# A helical minibinder against an acyl-CoA dehydrogenase

An arginine set among leucines gives this site its character, placing a positive charge at the edge of a hydrophobic surface. It belongs to a bacterial protein annotated as a medium-chain specific acyl-CoA dehydrogenase. Every structure here was predicted, and every outcome was calculated from the modelled interface, with nothing measured.

Target sequence: MRASEYGLDTHYDRIQDEVRAVLDGVAPEDREPTGGRLSPLLVKAFAESNLSEHMVAARHGGRTETIDPLAVCVIREALMNSSSQLDALFSLQGIGSYALSRAGHPEVQQHWLPRIARGEALAAMALTEPHAGSDLKSITTTMHEDGDDLVISGHKNYISHASVADVITVFVREGEGYSLAVVPARTPGLRIEDGPTLIAPHEVSDLYFDEVRVPRSHRIGAPGEAFEHVLATLTVFRASVAGSAVGLAQAALDTALEHCVTREQFGRPLWKLGAVGALLADCAGEVEMARLLAYRAAGRAKAGSPDALDYSSMAKLATTEIACRVVDRCLQTMGRFGLEAEGHMAQLYLIARPLRIYEGANEVLRLGVARYLVGAR

Starting binder: SVLEQLAENSGRSEKEVLYEELLQLFTGLYNLPGYAQGMTFDEIYESVQEMVDEMVDEHMKKLEKKRS

Folding the sequences together gives this model.
Amino acid sequence: MRASEYGLDTHYDRIQDEVRAVLDGVAPEDREPTGGRLSPLLVKAFAESNLSEHMVAARHGGRTETIDPLAVCVIREALMNSSSQLDALFSLQGIGSYALSRAGHPEVQQHWLPRIARGEALAAMALTEPHAGSDLKSITTTMHEDGDDLVISGHKNYISHASVADVITVFVREGEGYSLAVVPARTPGLRIEDGPTLIAPHEVSDLYFDEVRVPRSHRIGAPGEAFEHVLATLTVFRASVAGSAVGLAQAALDTALEHCVTREQFGRPLWKLGAVGALLADCAGEVEMARLLAYRAAGRAKAGSPDALDYSSMAKLATTEIACRVVDRCLQTMGRFGLEAEGHMAQLYLIARPLRIYEGANEVLRLGVARYLVGAR
Amino acid sequence: SVLEQLAENSGRSEKEVLYEELLQLFTGLYNLPGYAQGMTFDEIYESVQEMVDEMVDEHMKKLEKKRS
């Protein structure tokens, strides 16, 4: 599946080759570990790759003048096709560093961004806090100035990859507004503890801030600027979630095809049975539709189109629903072999199901898409 | 600003854009913790709406002061 066959510039074919080279350095059996913990082998392979250069602007040691959302989408598709953990490691380099790249203090940018671009530092983003129904009225992680320092106290939970992060962008209440701060993972007073084990091999942590002190220069931009930088991050990276979902759907289709070509029933390969062949054909069509939606959304994000964020939301909604449907149907074509807990299809099923839960609430995305369609008339 | 540009591009107010984008983001972030506490989707969504309303109001008030 070459990007240029979908009308993309041949530059994106070379980006696919970069991802393939990283994957070729990891034995197939090591690409998708079982359980909920990050693979040290995958962390090392990612850190030693050049892929992080796509997540940092050239002025900070990265690849391109501005981050290319279409390149990010293509990379995420190619990574997720073989490794959900490599995809998540790549994604967090961008999501966890973009606000710093936009509006961080020059000395803080100069310290972290070149290291992130080279894979020598890993980034994370900490937004979520423990939720009790009636208590959601305010963010409880706070930051205030104390002389030349910022002092942060609070609790963040479900924070992806914080266990391997070197630097974390933290969302905080600051006075009557909301700010982002850069917090090195080893800062005194910050404790990072294992979170719950998820069904997908995606590690999350709890972060406890006990009067954590960082220099005042670690605030990103001016006080109260958090949402400006969060919105900017979404405009660059939301479409890439769709690319990841396409990669997962393609992996399920490839797994089912391999099985249905070799497994026989009634004296013929399974794919030649009419019901099986029809399911495989329908899945192939949906994967193609999903890929085109992802590339359109990422292309619009790259172009800065007025409705790029609406197309990103539509693409994320459609592709994650397609991925779950394709995985479910492909599992069906494999019968009992798709139910084997140690099998690749079962892993893909566990990775796909959460995509409708985290990475954007599809229920809410539907409402936003409906609003967009009404306004576009 | 990004917020101003998104509002202009869609013909919506800045408040409407911020509300919708934060609602989408935070509902997605709070789904997993909310379900882990035994909440239904509707309970999570309602709670996130209240949180986002507060954050948007506070942010917009701060923007008005900064621009005046």
């Amino acid at each position: 599946m070459r990007a240029s066959e979908y009308g993309l510039d041949t530059h994106y074919d070379r980006i696919q080759d970069e991802v393939r080279a990283v994957l070729d350095g990891v034995a197939p059996e090591d690409r998708e570990p079982t359980g909920g913990r990050l693979s040290p082998l995958l962390v090392k392979a990612f850190a030693e790759s050049n892929l992080s250069e796509h997540m940092v602007a050239a002025r900070h040691g990265g690849r391109t003048e501005t981050i290319d959302p279409l390149a990010v989408c293509v990379i995420r598709e190619a990574l997720m096709n073989s490794s959900s953990q490599l995809d998540a490691l790549f994604s967090l380099q961008g999501i966890g560093s973009y606000a710093l790249s936009r509006a961080g203090h020059p000395e803080v940018q100069q310290h972290w961004l070149p290291r992130i671009a080279r894979g020598e530092a890993l980034a994370a983003m900490a937004l979520t806090e423990p939720h009790a129904g009636s208590d959601l009225k305010s963010i409880t992680t706070t930051m205030h100035e104390d002389g030349d320092d910022l002092v942060i106290s609070g609790h963040k939970n479900y924070i992806s990859h914080a266990s391997v992060a070197d630097v974390i962008t933290v969302f905080v209440r600051e006075g009557e507004g909301y700010s982002l701060a850069v917090v090195p993972a080893r800062t005194p007073g910050l404790r990072i503890e294992d979170g719950p084990t998820l069904i997908a091999p995606h590690e999350v942590s709890d972060l406890y801030f006990d009067e954590v002190r960082v220099p005042r220069s670690h605030r990103i931009g001016a006080p109260g600027e958090a949402f400006e930088h969060v919105l900017a991050t979404l405009t660059v990276f939301r479409a890439s979630v769709a690319g990841s979902a396409v990669g997962l759907a393609q992996a399920a289709l490839d797994t089912a095809l391999e099985h249905c070509v070799t497994r026989e029933q009634f004296g013929r390969p399974l794919w030649k049975l009419g019901a099986v062949g029809a399911l495989l054909a329908d899945c192939a069509g949906e994967v193609e539709m999903a890929r085109l939606l992802a590339y359109r959304a990422a292309g619009r994000a790259k172009a800065g189109s007025p409705d790029a964020l609406d197309y990103s939301s539509m693409a994320k909604l459609a592709t994650t629903e397609i991925a779950c449907r394709v995985v479910d149907r492909c599992l069906q074509t494999m019968g009992r072999f798709g139910l084997e807990a140690e099998g690749h299809m079962a892993q893909l099923y566990l990775i796909a199901r959460p995509l409708r839960i985290y990475e954007g609430a599809n229920e809410v995305l539907r409402l936003g898409v409906a609003r967009y369609l009404v306004g576009a008339r | 600003s990004v917020l101003e540009q998104l509002a202009e591009n869609s013909g919506r107010s800045e408040k409407e854009v911020l509300y919708e984008e934060l609602l989408q983001l935070f509902t997605g972030l709070y789904n997993l913790p909310g379900y882990a506490q035994g909440m239904t989707f509707d309970e999570i969504y309602e709670s996130v709406q209240e949180m986002v309303d507060e954050m948007v109001d506070e942010h917009m008030k701060k923007l008005e002061k900064k621009r005046s």

The binder had 68 residues in three helices, so every residue below numbered above 100 is the target's. The arginine, R238, met the binder's E21 and Q24 on the second helix. Each design was compared with the best so far, called the working design.

## The second helix and its neighbors

The first design combined L32->P and P33->I, and the calculation favored it. L32 had lain against the target's Y158, L198 and Y358, whereas proline kept only Y358. Isoleucine at 33 held the old contact with Y158 and extended to T128, which the binder's L29 now reached too. Moving the hydrophobic bulk one position along may have suited this aromatic patch, though neither mutation was tested alone. Both entered the working design.

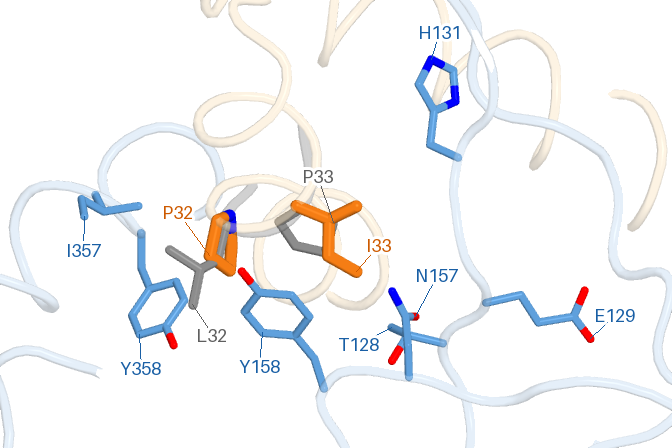
L32->P and P33->I near the target's T128, Y158 and Y358, with old side chains in gray, new ones in orange and target residues in blue. These views use one predicted model apiece and draw its polar contacts as dashes; the text follows the consensus of the predictions, so the two can differ.

S10->Q, E21->I and A36->L together were strongly disfavored. Isoleucine preserved the packing of E21 against the target's L231 and L309 but could not replace its salt bridge to R238. Positions 10 and 36 only grazed the target, before and after. Leaving the arginine with a hydrocarbon neighbor in place of a polar partner was the likeliest cost.

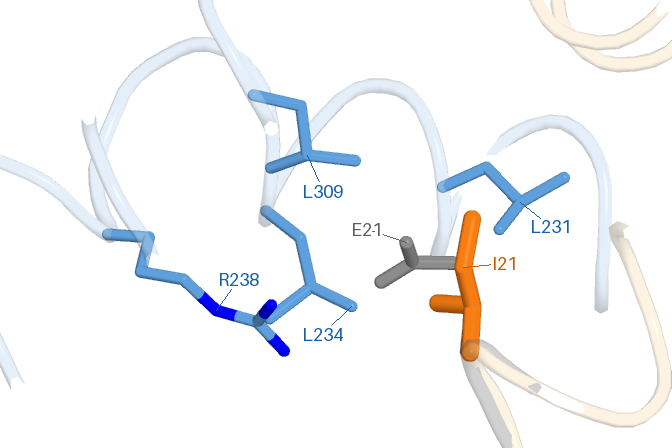
E21->I beside the target's L231, L234, R238 and L309.

The calculation disfavored N9->K, L23->M and E54->I. Lysine still rested on the target's P306 but lost the asparagine's hydrogen bond to its backbone, and methionine only brushed V364, where leucine had packed. On the third helix, isoleucine gave up the hydrogen bond from E54 to S138 for contact with K137. Any of these losses could have contributed.

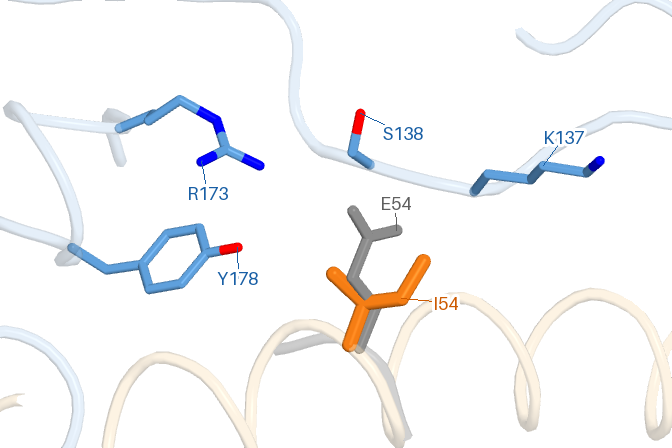
E54->I among the target's K137, S138, R173 and Y178.

Pairing S1->Y with P32->V was also disfavored. The binder's terminal serine had hydrogen-bonded to the target's E228, which tyrosine scarcely reached. Valine met Y358 just as proline had, so the visible loss was at the terminus, although an effect on the backbone at 32 remained possible.

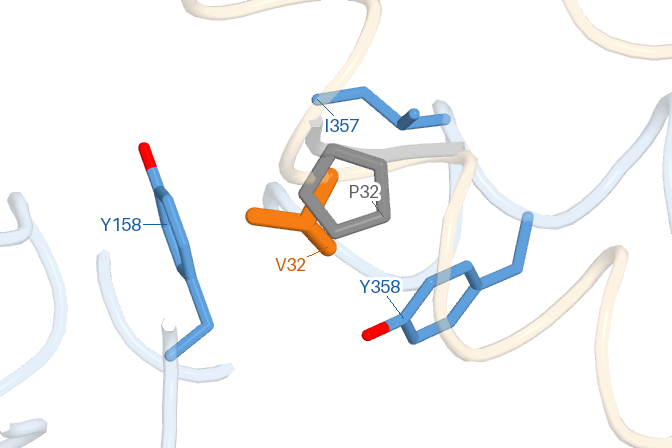
P32->V beside the target's Y158, I357 and Y358.

## The first helix and the surface around L231 and F227

A design carrying V2->H, Y30->T and E54->Q was disfavored by a wide margin. Histidine retained the valine's contacts and added a hydrogen bond to the target's T235. However, Y30 had packed against T128 and L136 while hydrogen-bonding to the backbone of E129, and threonine made no lasting contact. Q54 also lost the bond to S138. Removing the long, hydroxyl-tipped ring probably mattered most, and any benefit from histidine was hidden.

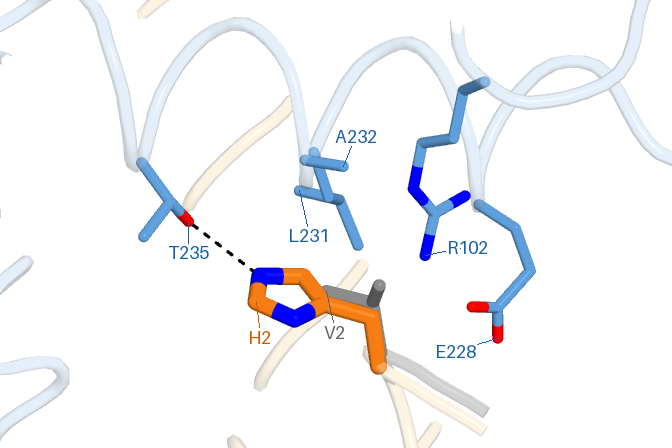
V2->H near the target's E228, L231, A232 and T235.

With L3->V and M51->V, the calculation again preferred the working design. Valine at 3 kept the backbone hydrogen bond to the target's E228 but no longer packed on L231. Valine at 51 settled against L136 and K137, closer than methionine's glancing contact with that loop. The gain may not have repaid the shorter reach at 3, and β-branched valine is also less suited to helices than either residue it replaced.

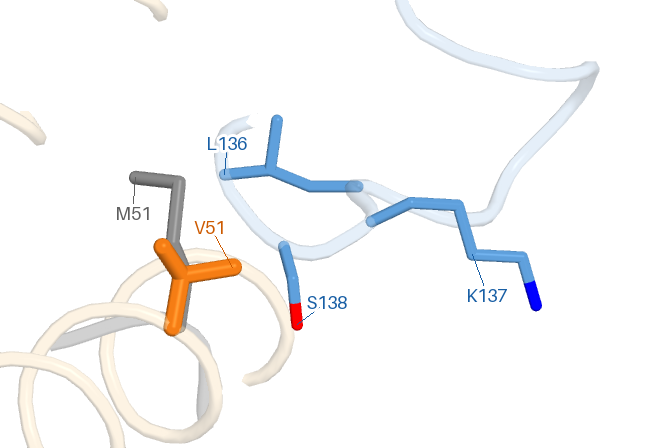
M51->V beside the target's L136, K137 and S138.

L18->Q with L22->R was heavily disfavored. Both leucines had rested on the target's F227, and after their replacement the complex could not be placed with confidence, leaving no new contacts to interpret. A polar amide and a charged guanidinium would plausibly be poor substitutes for hydrocarbon over this ring.

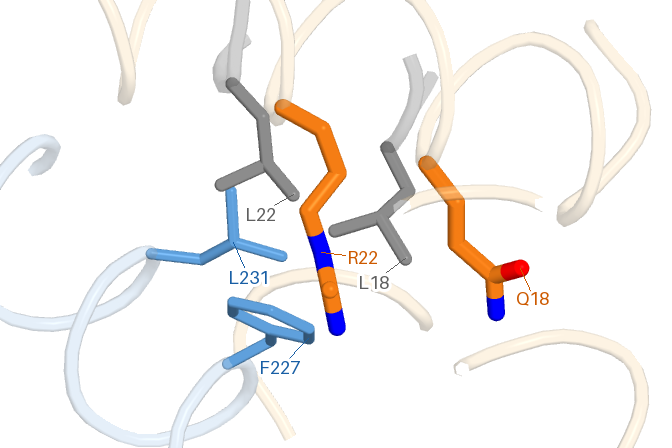
L18->Q and L22->R, overlaid on the working design's pose, near the target's F227 and L231.

The calculation strongly disfavored L18->A, P32->A and I33->V, which made three side chains smaller. Alanine at 18 lost the leucine's hold on the target's F227. A32 still met Y358, while V33 kept Y158 and exchanged T128 for H131. The binder's S1 also lost its bond to E228. Thinner cover over F227 offered an explanation consistent with the previous design, though it was not isolated.

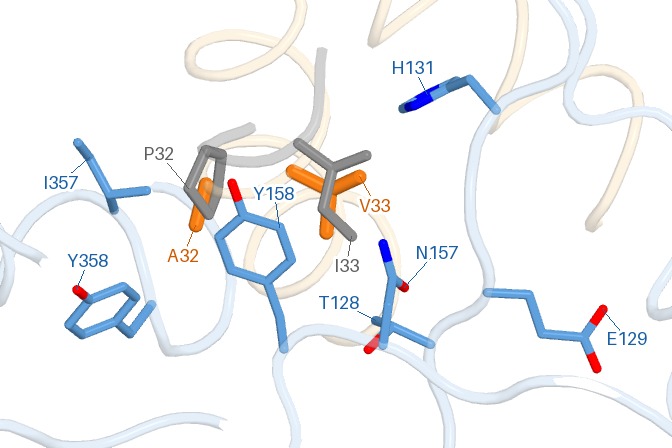
P32->A and I33->V near the target's T128, H131, Y158 and Y358.

L22->I and F41->W made a disfavored pair. Isoleucine still packed on the target's F227, and tryptophan lay against E363 where phenylalanine had lain against G360. The binder's N9 lost its hydrogen bond to the P306 backbone. These modest differences did not clearly explain the result.

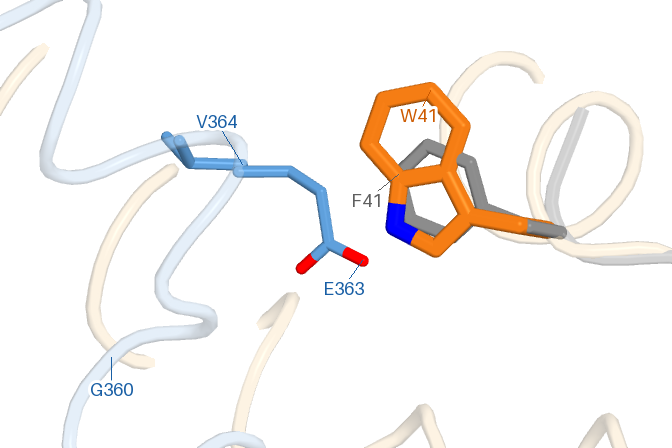
F41->W beside the target's G360, E363 and V364.

## R238 and the third helix

The combination of E21->Q, G28->A and K62->Y was favored by the calculation. Glutamine stayed against the target's L231 and L309 and replaced the salt bridge to R238 with a hydrogen bond. Set beside the earlier isoleucine, this suggested that the position needed polarity more than charge. A28, like glycine, touched the target only lightly, though alanine generally steadies a helix.

Tyrosine at 62 turned the lysine's loose contacts into packing on G224 and a hydrogen bond to the backbone of P223. The binder's E54 and K66 gained salt bridges to R173 and E225, while its E20 came near the like-charged D310. Credit could not be divided among the mutations, and all three were carried into the working design.

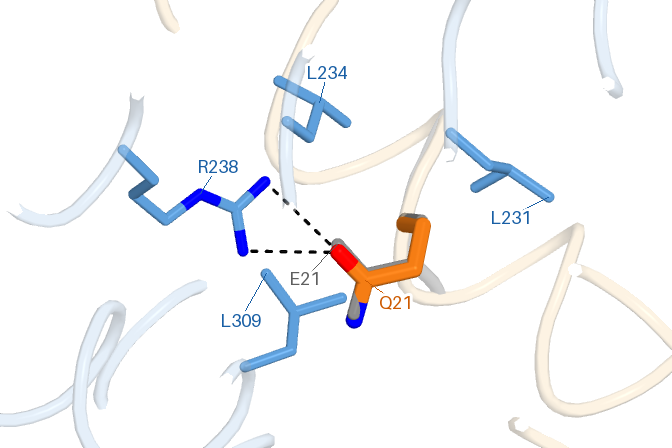
E21->Q among the target's L231, L234, R238 and L309.

Introducing two phenylalanines, L22->F and M51->F, was disfavored. F22 extended the leucine's contact with the target's F227 to V230 and L231. F51 packed against K137, S138 and I139, where methionine had only skimmed S138. Meanwhile the binder's E54 lost its bonds to S138 and R173, and E58 stopped packing on Y178. The ring at 51 may have crowded this polar network, offsetting the added packing.

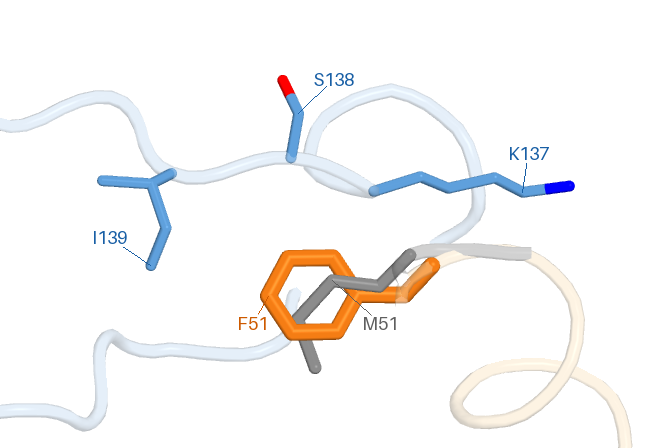
M51->F beside the target's K137, S138 and I139.

## The middle of the interface

The calculation disfavored L25->F with L29->K as well. Phenylalanine packed on the target's L127, V230 and L234, which L25 had only approached. Lysine, however, lost the packing of L29 on L127 and T128, retaining only a faint touch on the latter, and the binder's E54 lost its bond to S138. A charge on this largely nonpolar patch may have outweighed any benefit of the ring.

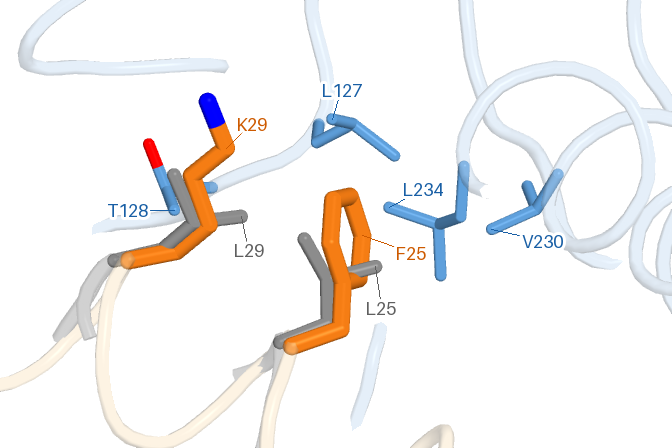
L25->F and L29->K near the target's L127, T128, V230 and L234.

Q24->D, F41->D and Y45->I were disfavored as a set. Q24 had hydrogen-bonded to the target's R238 and packed on V364 and L365. Aspartate formed salt bridges with R238 and K316 but left V364. D41 traded the ring's packing on G360 and A361 for a salt bridge to R353 and contact with I357, while I45 met I357 and G360 instead of V364. The binder shifted, and its T27 also left V364, although E20 reached it. The new charge pairs apparently did not compensate for the rearranged packing.

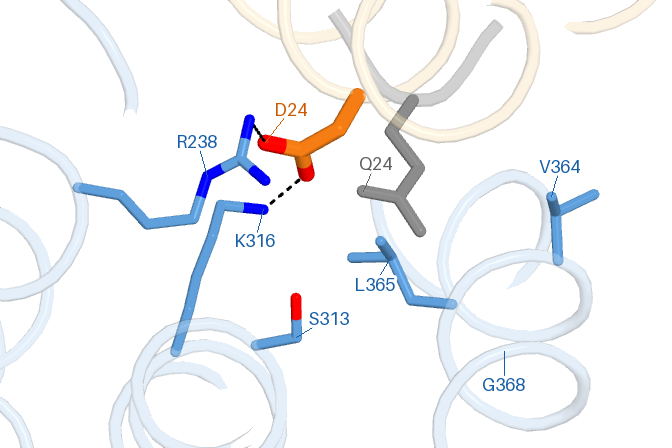
Q24->D among the target's R238, K316, V364 and L365.

## What the target wants from a binder

The best design overall carried E21->Q, G28->A, L32->P, P33->I and K62->Y. The calculation strongly favored it over the start, and its interface was predicted with confidence.

Final binder: SVLEQLAENSGRSEKEVLYEQLLQLFTALYNPIGYAQGMTFDEIYESVQEMVDEMVDEHMKYLEKKRS

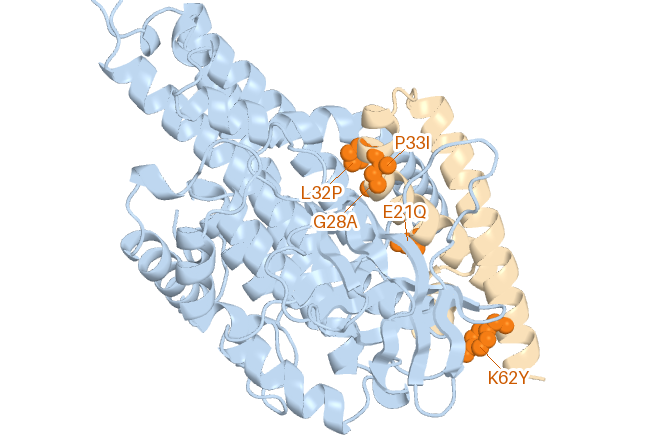
The final complex, with the target in pale blue, the binder in pale orange and side chains that differ from the start as orange spheres.

The predictions favored hydrophobic cover over the target's F227, L231 and L127, supplied by binder leucines at 18 and 22, at 3 and 6, and at 29, respectively. Beside R238, they favored side chains that could both pack and hydrogen-bond, as Q21 and Q24 did. Further along, they favored Y30 reaching the E129 backbone, P32 and I33 against Y158 and Y358, and aromatics at 41 and 45 over the stretch from G360 to V364. On the third helix, the preferred design paired E54 and E58 with R173 and set Y62 against the P223 loop.

Because mutations came in groups, these preferences remain inferences. The predictions argued against shrinking or charging the leucines, shortening Y30, putting a nonpolar residue at 21 and disturbing the bonds of E54. Larger rings and extra salt bridges were not enough when existing contacts were lost alongside them.